The binder covers a surface built mostly from the strands of a porin from a Myxococcales bacterium. Small and hydrophobic side chains make up much of it, with a few charged residues and adjoining loops. The binder is a 94-residue miniprotein.

Target sequence: MTIAGVASGSGTDIPADNWRPTADVGYAVSMGEMRGKINTATVQLKLEYANDVRSSAGTIAIGNTISANGMLDPTTTTDISTLRAYRFWRPVWNIIGDGTNLACCAVGGAVAVFKA

Starting binder sequence: GKIKYPIPFNQPIPKELLEKLSEEDRKDLVRDHKFYRDVQYNEESEEERERIIQEYRNATPEERRKIRKKRNKKYRKILKKRGYSPEEIKYLLD

Predicted complex (target, then binder):
Amino acid sequence: MTIAGVASGSGTDIPADNWRPTADVGYAVSMGEMRGKINTATVQLKLEYANDVRSSAGTIAIGNTISANGMLDPTTTTDISTLRAYRFWRPVWNIIGDGTNLACCAVGGAVAVFKA
Amino acid sequence: GKIKYPIPFNQPIPKELLEKLSEEDRKDLVRDHKFYRDVQYNEESEEERERIIQEYRNATPEERRKIRKKRNKKYRKILKKRGYSPEEIKYLLD
């Protein structure tokens, strides 16, 4: 997807896919790619979790930050057991800008969540 | 606050966003958005993406290089079919 934001600090979480029901989750594997970086665009893959899809309960970072065009090698995240306490999860892209200039990029990536 | 754009690859980049960018940045962003639409969104199933992730996860650095080379060969065929110039293909895949 192409994403844009201005926010600095914690950035902006942008849904990457639909909510999925939580199953017997063990670990996640993520691959992230950035192209067309404009200004200070920095991105990271996260998993968002909730019991009600209208009320996010939080996020877990599952990928390294990407601050330059390119693709990162796969990252495995084993400490996602928090998801088991919640009914739903979805992947999100967090985008961090500088608070002033419009940050944009095209992001590609995949997330797979595996059983233990 | 200002606009936050989750723009799926099957949707055009809004003119409002493009107008906030320099001509050079517009050209680059539109090119890369179209590239991902053409090679990923239009051509890859969710099952295929999961299979690729599993393959990468289990791969040595040398095996990962071979997987990327195979992916780029596939992408080159798609880009040629969709009418990209040789210069565009070199830029996008190299």

At the outset, the binder's short strand lies along target T2 and A4. Its second helix crosses target E33, R35 and I38, and its third covers target V29, M31 and A110 to F114. Every structure and every verdict on binding here comes from computation, not experiment. All edits are to the binder, and each design is compared with its parent, the best design up to that point.

Predicted binding after I3K+E46K+R57K is about the same. On the third helix, binder position 46 trades a salt bridge with target R20 for one with target D17, but lies near a like charge either way. Binder K57 keeps the arginine's hydrogen bond to target Y27 and gives up its packing on V29, while K3 only grazes the target. These exchanges may roughly cancel, and the starting design remains the parent.

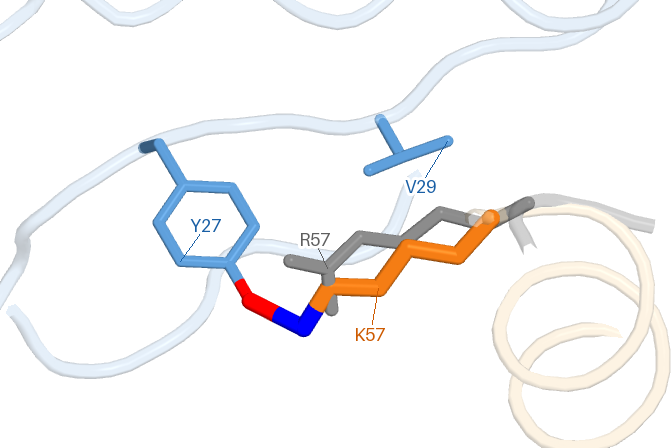
R57K beside target Y27 and V29, with the old side chain in gray, the new one in orange and target residues in blue. The close-ups each come from a single predicted structure, whose polar contacts are dashed; the description keeps to bonds found in a majority of the models.

Swap in L29R and the design is predicted to be a weaker binder. The parent's leucine, on the second helix, packs against target T2, I38 and C105. No reliable pose emerges for the arginine variant, but a long, charged side chain plausibly suits this largely nonpolar patch poorly. The edit is dropped.

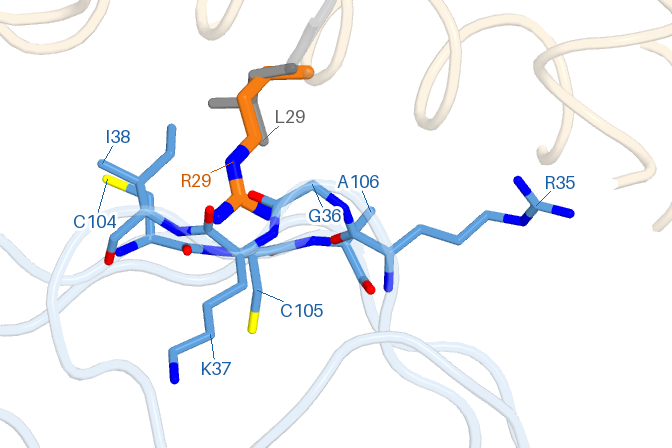
L29R, laid onto the parent's pose, near target I38, C104 and C105.

The Y5F+Q40I+Y56H variant binds the target less well in the model. In the parent, strand residue Y5 rests on target A4, Q40 on the second helix brushes target E33 and G108, and Y56 on the third packs against target M31 and P74. The variant cannot be placed with confidence, so the contacts do not reveal which edit is responsible. None is kept.

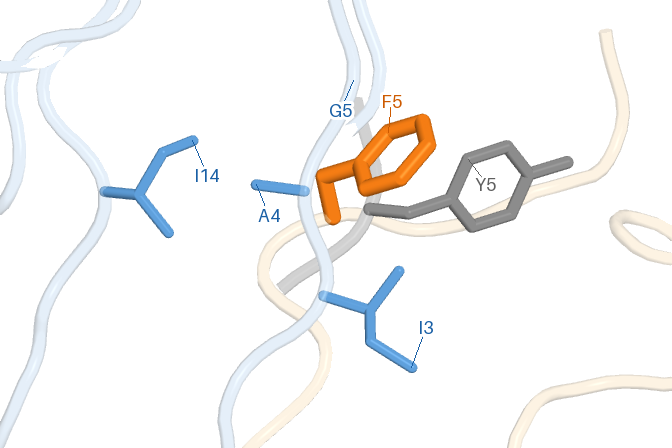
Y5F beside target I3, A4, G5 and I14.

Under I53V, computed binding to the target is better. The isoleucine, on the third helix, packs against target V29, M31, A110, V111 and A112. Valine, one carbon shorter, keeps V29, M31 and A110. Lost contacts do not by themselves explain a gain, though a smaller hydrophobic group may let the helix settle more comfortably on the strands. This design becomes the parent.

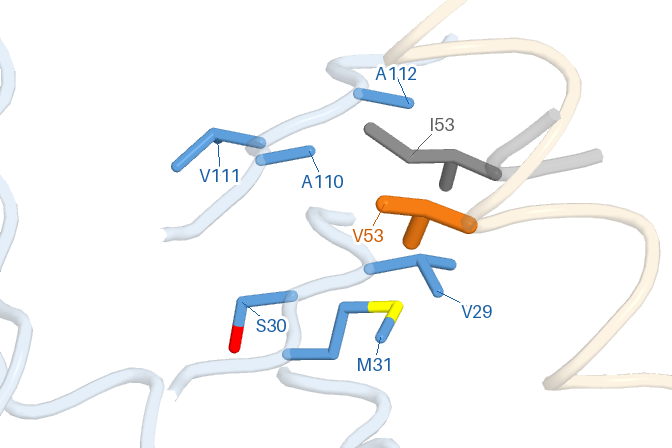
I53V among target V29, M31, A110, V111 and A112.

Binding after L29H is predicted to be far weaker. The binder's leucine sits against target T2, I38, C104 and C105, and with histidine there is no dependable pose. A flat, polar ring is probably a poor substitute for an aliphatic group here, which agrees with the arginine result. L29 stays.

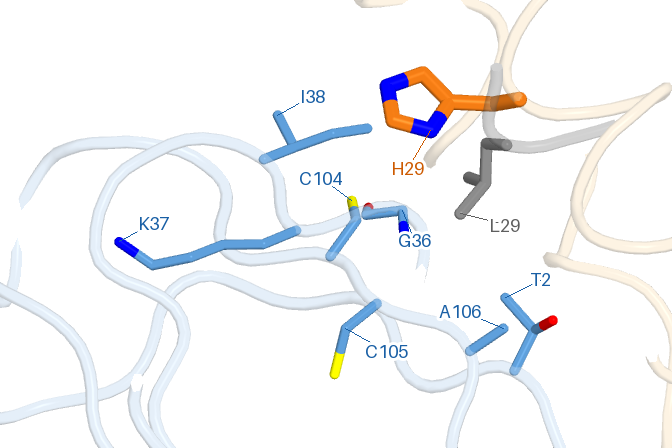
L29H, laid onto the parent's pose, near target T2, I38, C104 and C105.

With P6A+D28E+R57F swapped in, the design ends up a much stronger predicted binder. Binder A6 packs on target I14 as the proline did, and position 28 has no steady contact before or after. At position 57, phenylalanine gives up the arginine's contacts with target Y27, keeps V29 and reaches the loop residues P74, T76 and T77. Elsewhere, binder E50 gains a hydrogen bond to the backbone of target V113, while binder R68 loses its salt bridge with target D73.

A ring lying between strand and loop is an attractive explanation, but the edits arrive together and none can be credited alone. All three pass into the new parent.

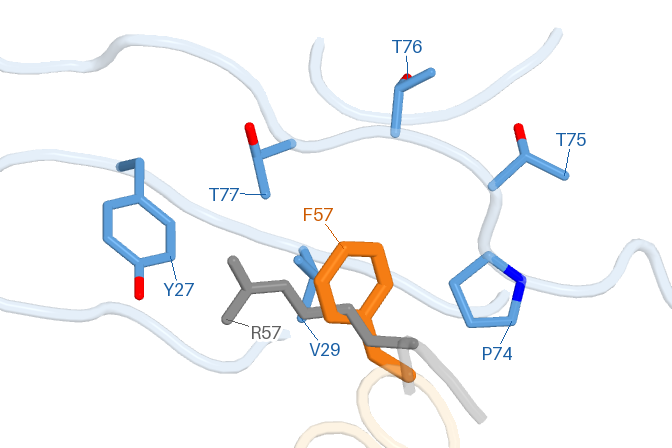
R57F with target Y27, V29 and the loop from P74 to T77.

The Y36I variant is expected to bind the target far worse. The tyrosine, on the second helix, hydrogen-bonds to target E33 and R35 and packs on R35, A106 and G108. Isoleucine packs on R35, A106 and V107 without those hydrogen bonds, and binder Q40 takes up a bond to E33. The distant bond from binder E50 to target V113 also disappears. Shape may matter more than the missing hydroxyl, since isoleucine branches close to the backbone and is less at ease in a helix. The parent is unchanged.

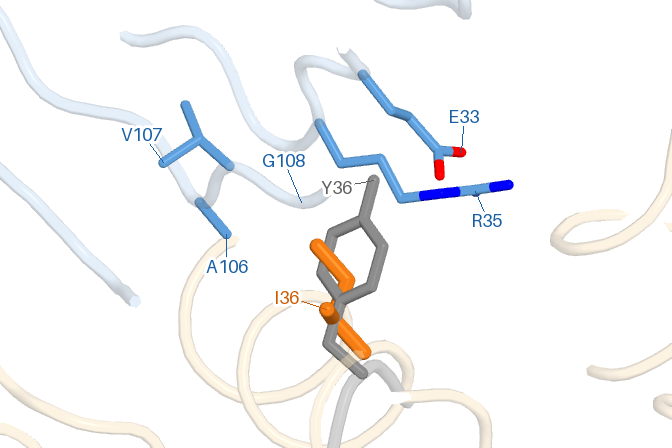
Y36I near target E33, R35, A106, V107 and G108.

Under Q40F, modelled binding is much poorer. The glutamine only skims target G108 and G109, and phenylalanine finds no steady partner. The whole binder shifts, and its strand residues Y5 and I7 lose their backbone hydrogen bonds to target A4 and T2. New packing by binder F9 and F57 evidently does not compensate. A bulky ring at this lightly engaged position seems able to disturb distant parts of the interface, and it is not kept.

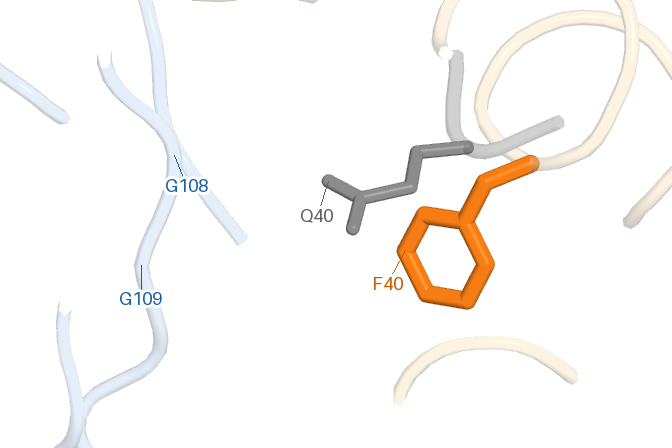
Q40F beside target G108 and G109.

Predicted binding after Q40F+Q54K is far weaker. Binder K54, on the third helix, packs on target A112 and F114 just as glutamine does, while F40 makes only glancing contact with target E33 and G108. Binder L29 loses target C105, and binder Y36 loses its hydrogen bond to target R35. Q40F alone is already costly, so this says little about the lysine except that it offers no rescue. Both edits are discarded.

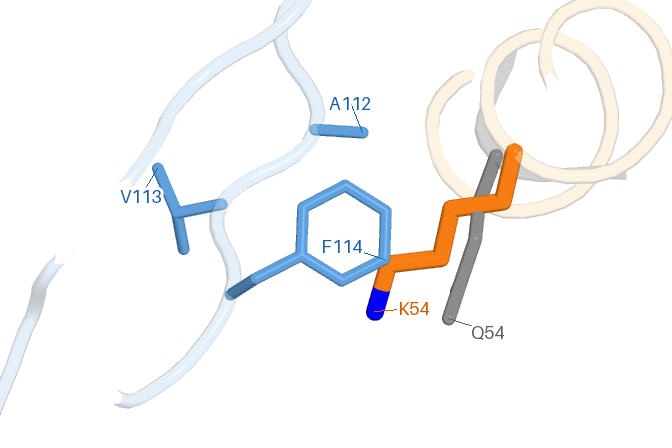
Q54K beside target A112, V113 and F114.

Swap in I7W+F9D+L17P and the computed result is a much weaker binder. Binder W7 preserves the backbone pairing with target T2 and adds packing on A4. In the following loop, D9 hydrogen-bonds to the backbone of target M1 but loses the phenylalanine's contact with V107. Position 17 is marginal to the interface before and after, though proline may disrupt the first helix. Either that or a charge on a hydrophobic patch could outweigh the added contacts. The parent stands.

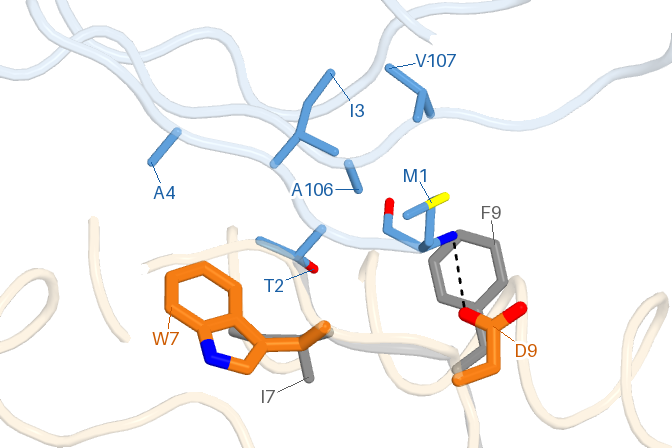
I7W and F9D near target M1, T2, A4 and V107.

The L29R variant of the current parent is predicted to bind far worse. Arginine abandons the leucine's patch of target T2, I38, C104 and C105, and instead packs on G36 and hydrogen-bonds to its backbone. The binder moves, breaking the bonds from its I7 and H33 to target T2 and from its D32 to target G36. Leucine thus appears to hold the neighboring contacts in register, and it is retained.

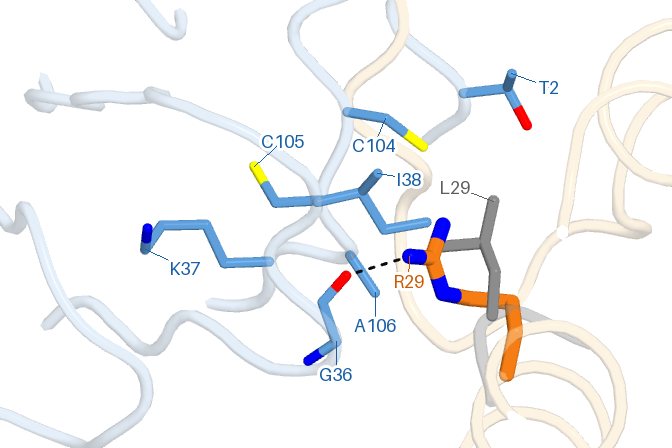
L29R with target T2, G36, I38, C104 and C105.

Under I7N+F9Y+D25W, expected binding is far worse. In the parent, I7 pairs with and packs on target T2, F9 covers target M1 and V107, and D25 on the second helix rests against target I38. The edits add polarity at positions 7 and 9 and bulk at 25. Without a trustworthy pose, their effects cannot be separated, and none goes forward.

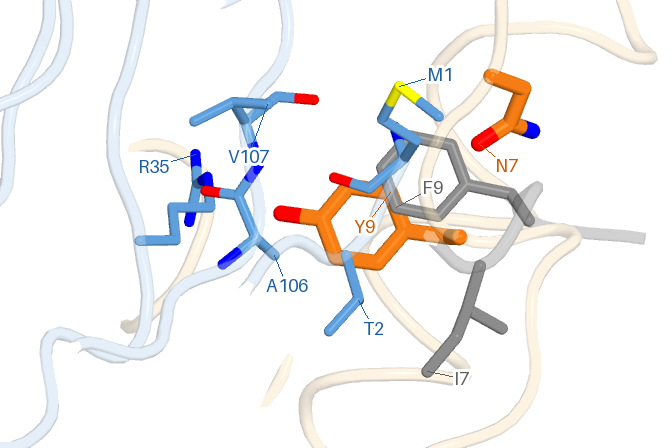
F9Y and I7N, laid onto the parent's pose, near target M1, T2, A106 and V107.

Binding after F57M is much weaker in the model. Methionine still touches target V29 but loses the ring's contacts with P74, T76 and T77. Binder Y36 also loses its hydrogen bond to target R35, although binder D32 gains a salt bridge there. This single edit suggests that hydrophobicity is not enough at position 57, where a broad, rigid ring can span strand and loop. F57 stays.

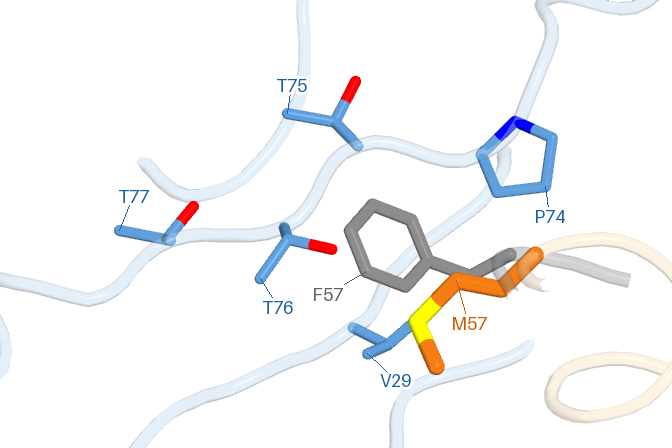
F57M with target V29, P74, T76 and T77.

With I7V+Q40F in place, the design is a far weaker predicted binder. Binder V7 keeps the backbone hydrogen bond to target T2 but no longer packs against it, and F40 has no lasting contact. Binder L29 loses target C105, and binder Y36 loses target G108. Since Q40F is damaging by itself, the valine's share is unknown. Neither edit is kept.

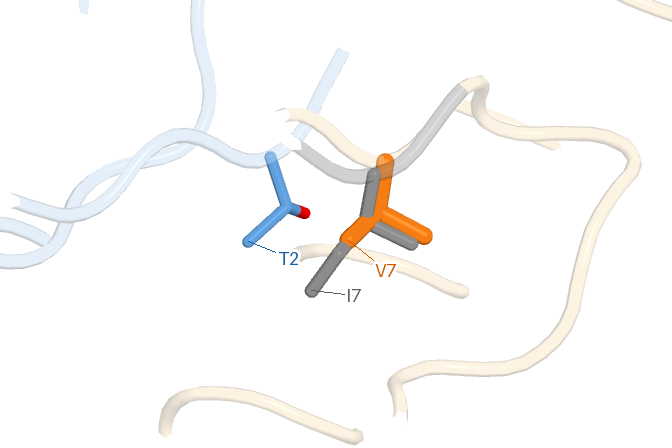
I7V beside target T2.

The D32G+Y36L variant binds the target better, by computation. Binder D32 packs on target R35 and hydrogen-bonds to the backbone of G36, whereas glycine only grazes the area. Binder L36 replaces the tyrosine's hydrogen bonds with packing on target E33, R35, A106 and V107. Binder E28 now reaches target G36 and I38, and binder F9 reaches A106, although binder L21 leaves I38.

Removing the aspartate may let the second helix sit closer, and leucine suits a helix better than isoleucine does. Neither edit is tested alone, but the pair shows that the tyrosine's hydrogen bonds can be spared in this setting. Both enter the new parent.

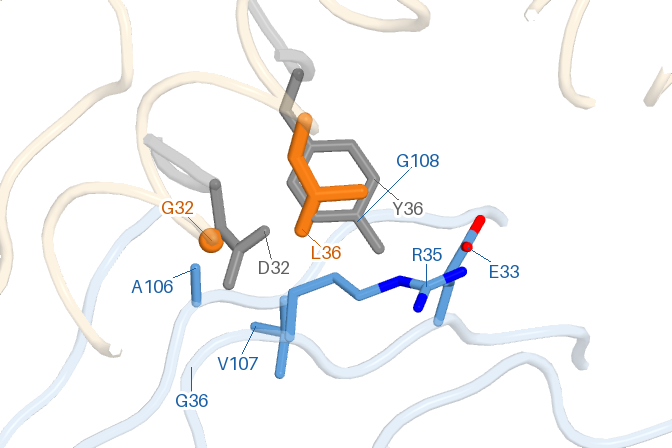
Y36L and D32G near target E33, R35, G36, A106 and V107.

Under I7R+F35W+L36F, predicted binding is far poorer. On the second helix, W35 adds target E33 to the phenylalanine's contact with R35, and F36 adds target G108 to the leucine's contacts. Binder R7, however, loses both the pairing and the packing with target T2, while binder Y5 comes away from target A4 and binder K4 from target I14. Release of the strand probably outweighs the extra packing, though no single edit can be blamed. The parent is retained.

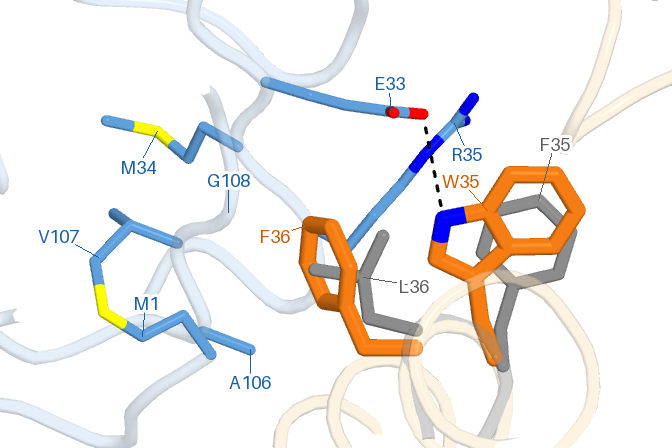
L36F and F35W near target E33, R35, A106, V107 and G108.

The best design overall carries P6A+D28E+D32G+Y36L+I53V+R57F. It has a confidently modelled interface and is predicted to bind far better than the starting design.

Final binder sequence: GKIKYAIPFNQPIPKELLEKLSEEDRKELVRGHKFLRDVQYNEESEEERERIVQEYFNATPEERRKIRKKRNKKYRKILKKRGYSPEEIKYLLD

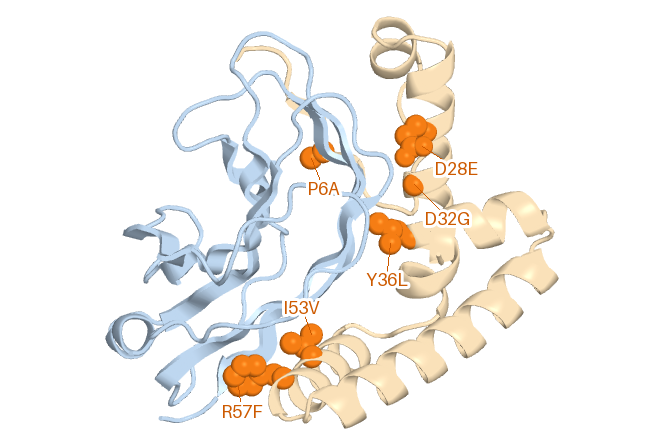
The final complex, with the target in pale blue, the binder in pale orange and side chains that differ from the start as orange spheres.

For this target, the predictions favor a binder strand paired through Y5 and I7 with target A4 and T2, followed by a hydrophobic F9 over target M1 and V107. The second helix does best with leucine at 29, against target I38, C104 and C105, and with leucine at 36 accompanied by glycine at 32. The third favors a compact valine at 53, over target M31 and A110, and an aromatic ring at 57, between target V29 and the P74 loop.

The predictions disfavor arginine or histidine at binder position 29, isoleucine in place of Y36, phenylalanine in place of Q40 and methionine in place of F57. Designs that alter I7 also fare badly, though always in company with other edits. Throughout, a well-fitted side chain that preserves the strand pairing appears to count for more than added bulk or an extra polar contact.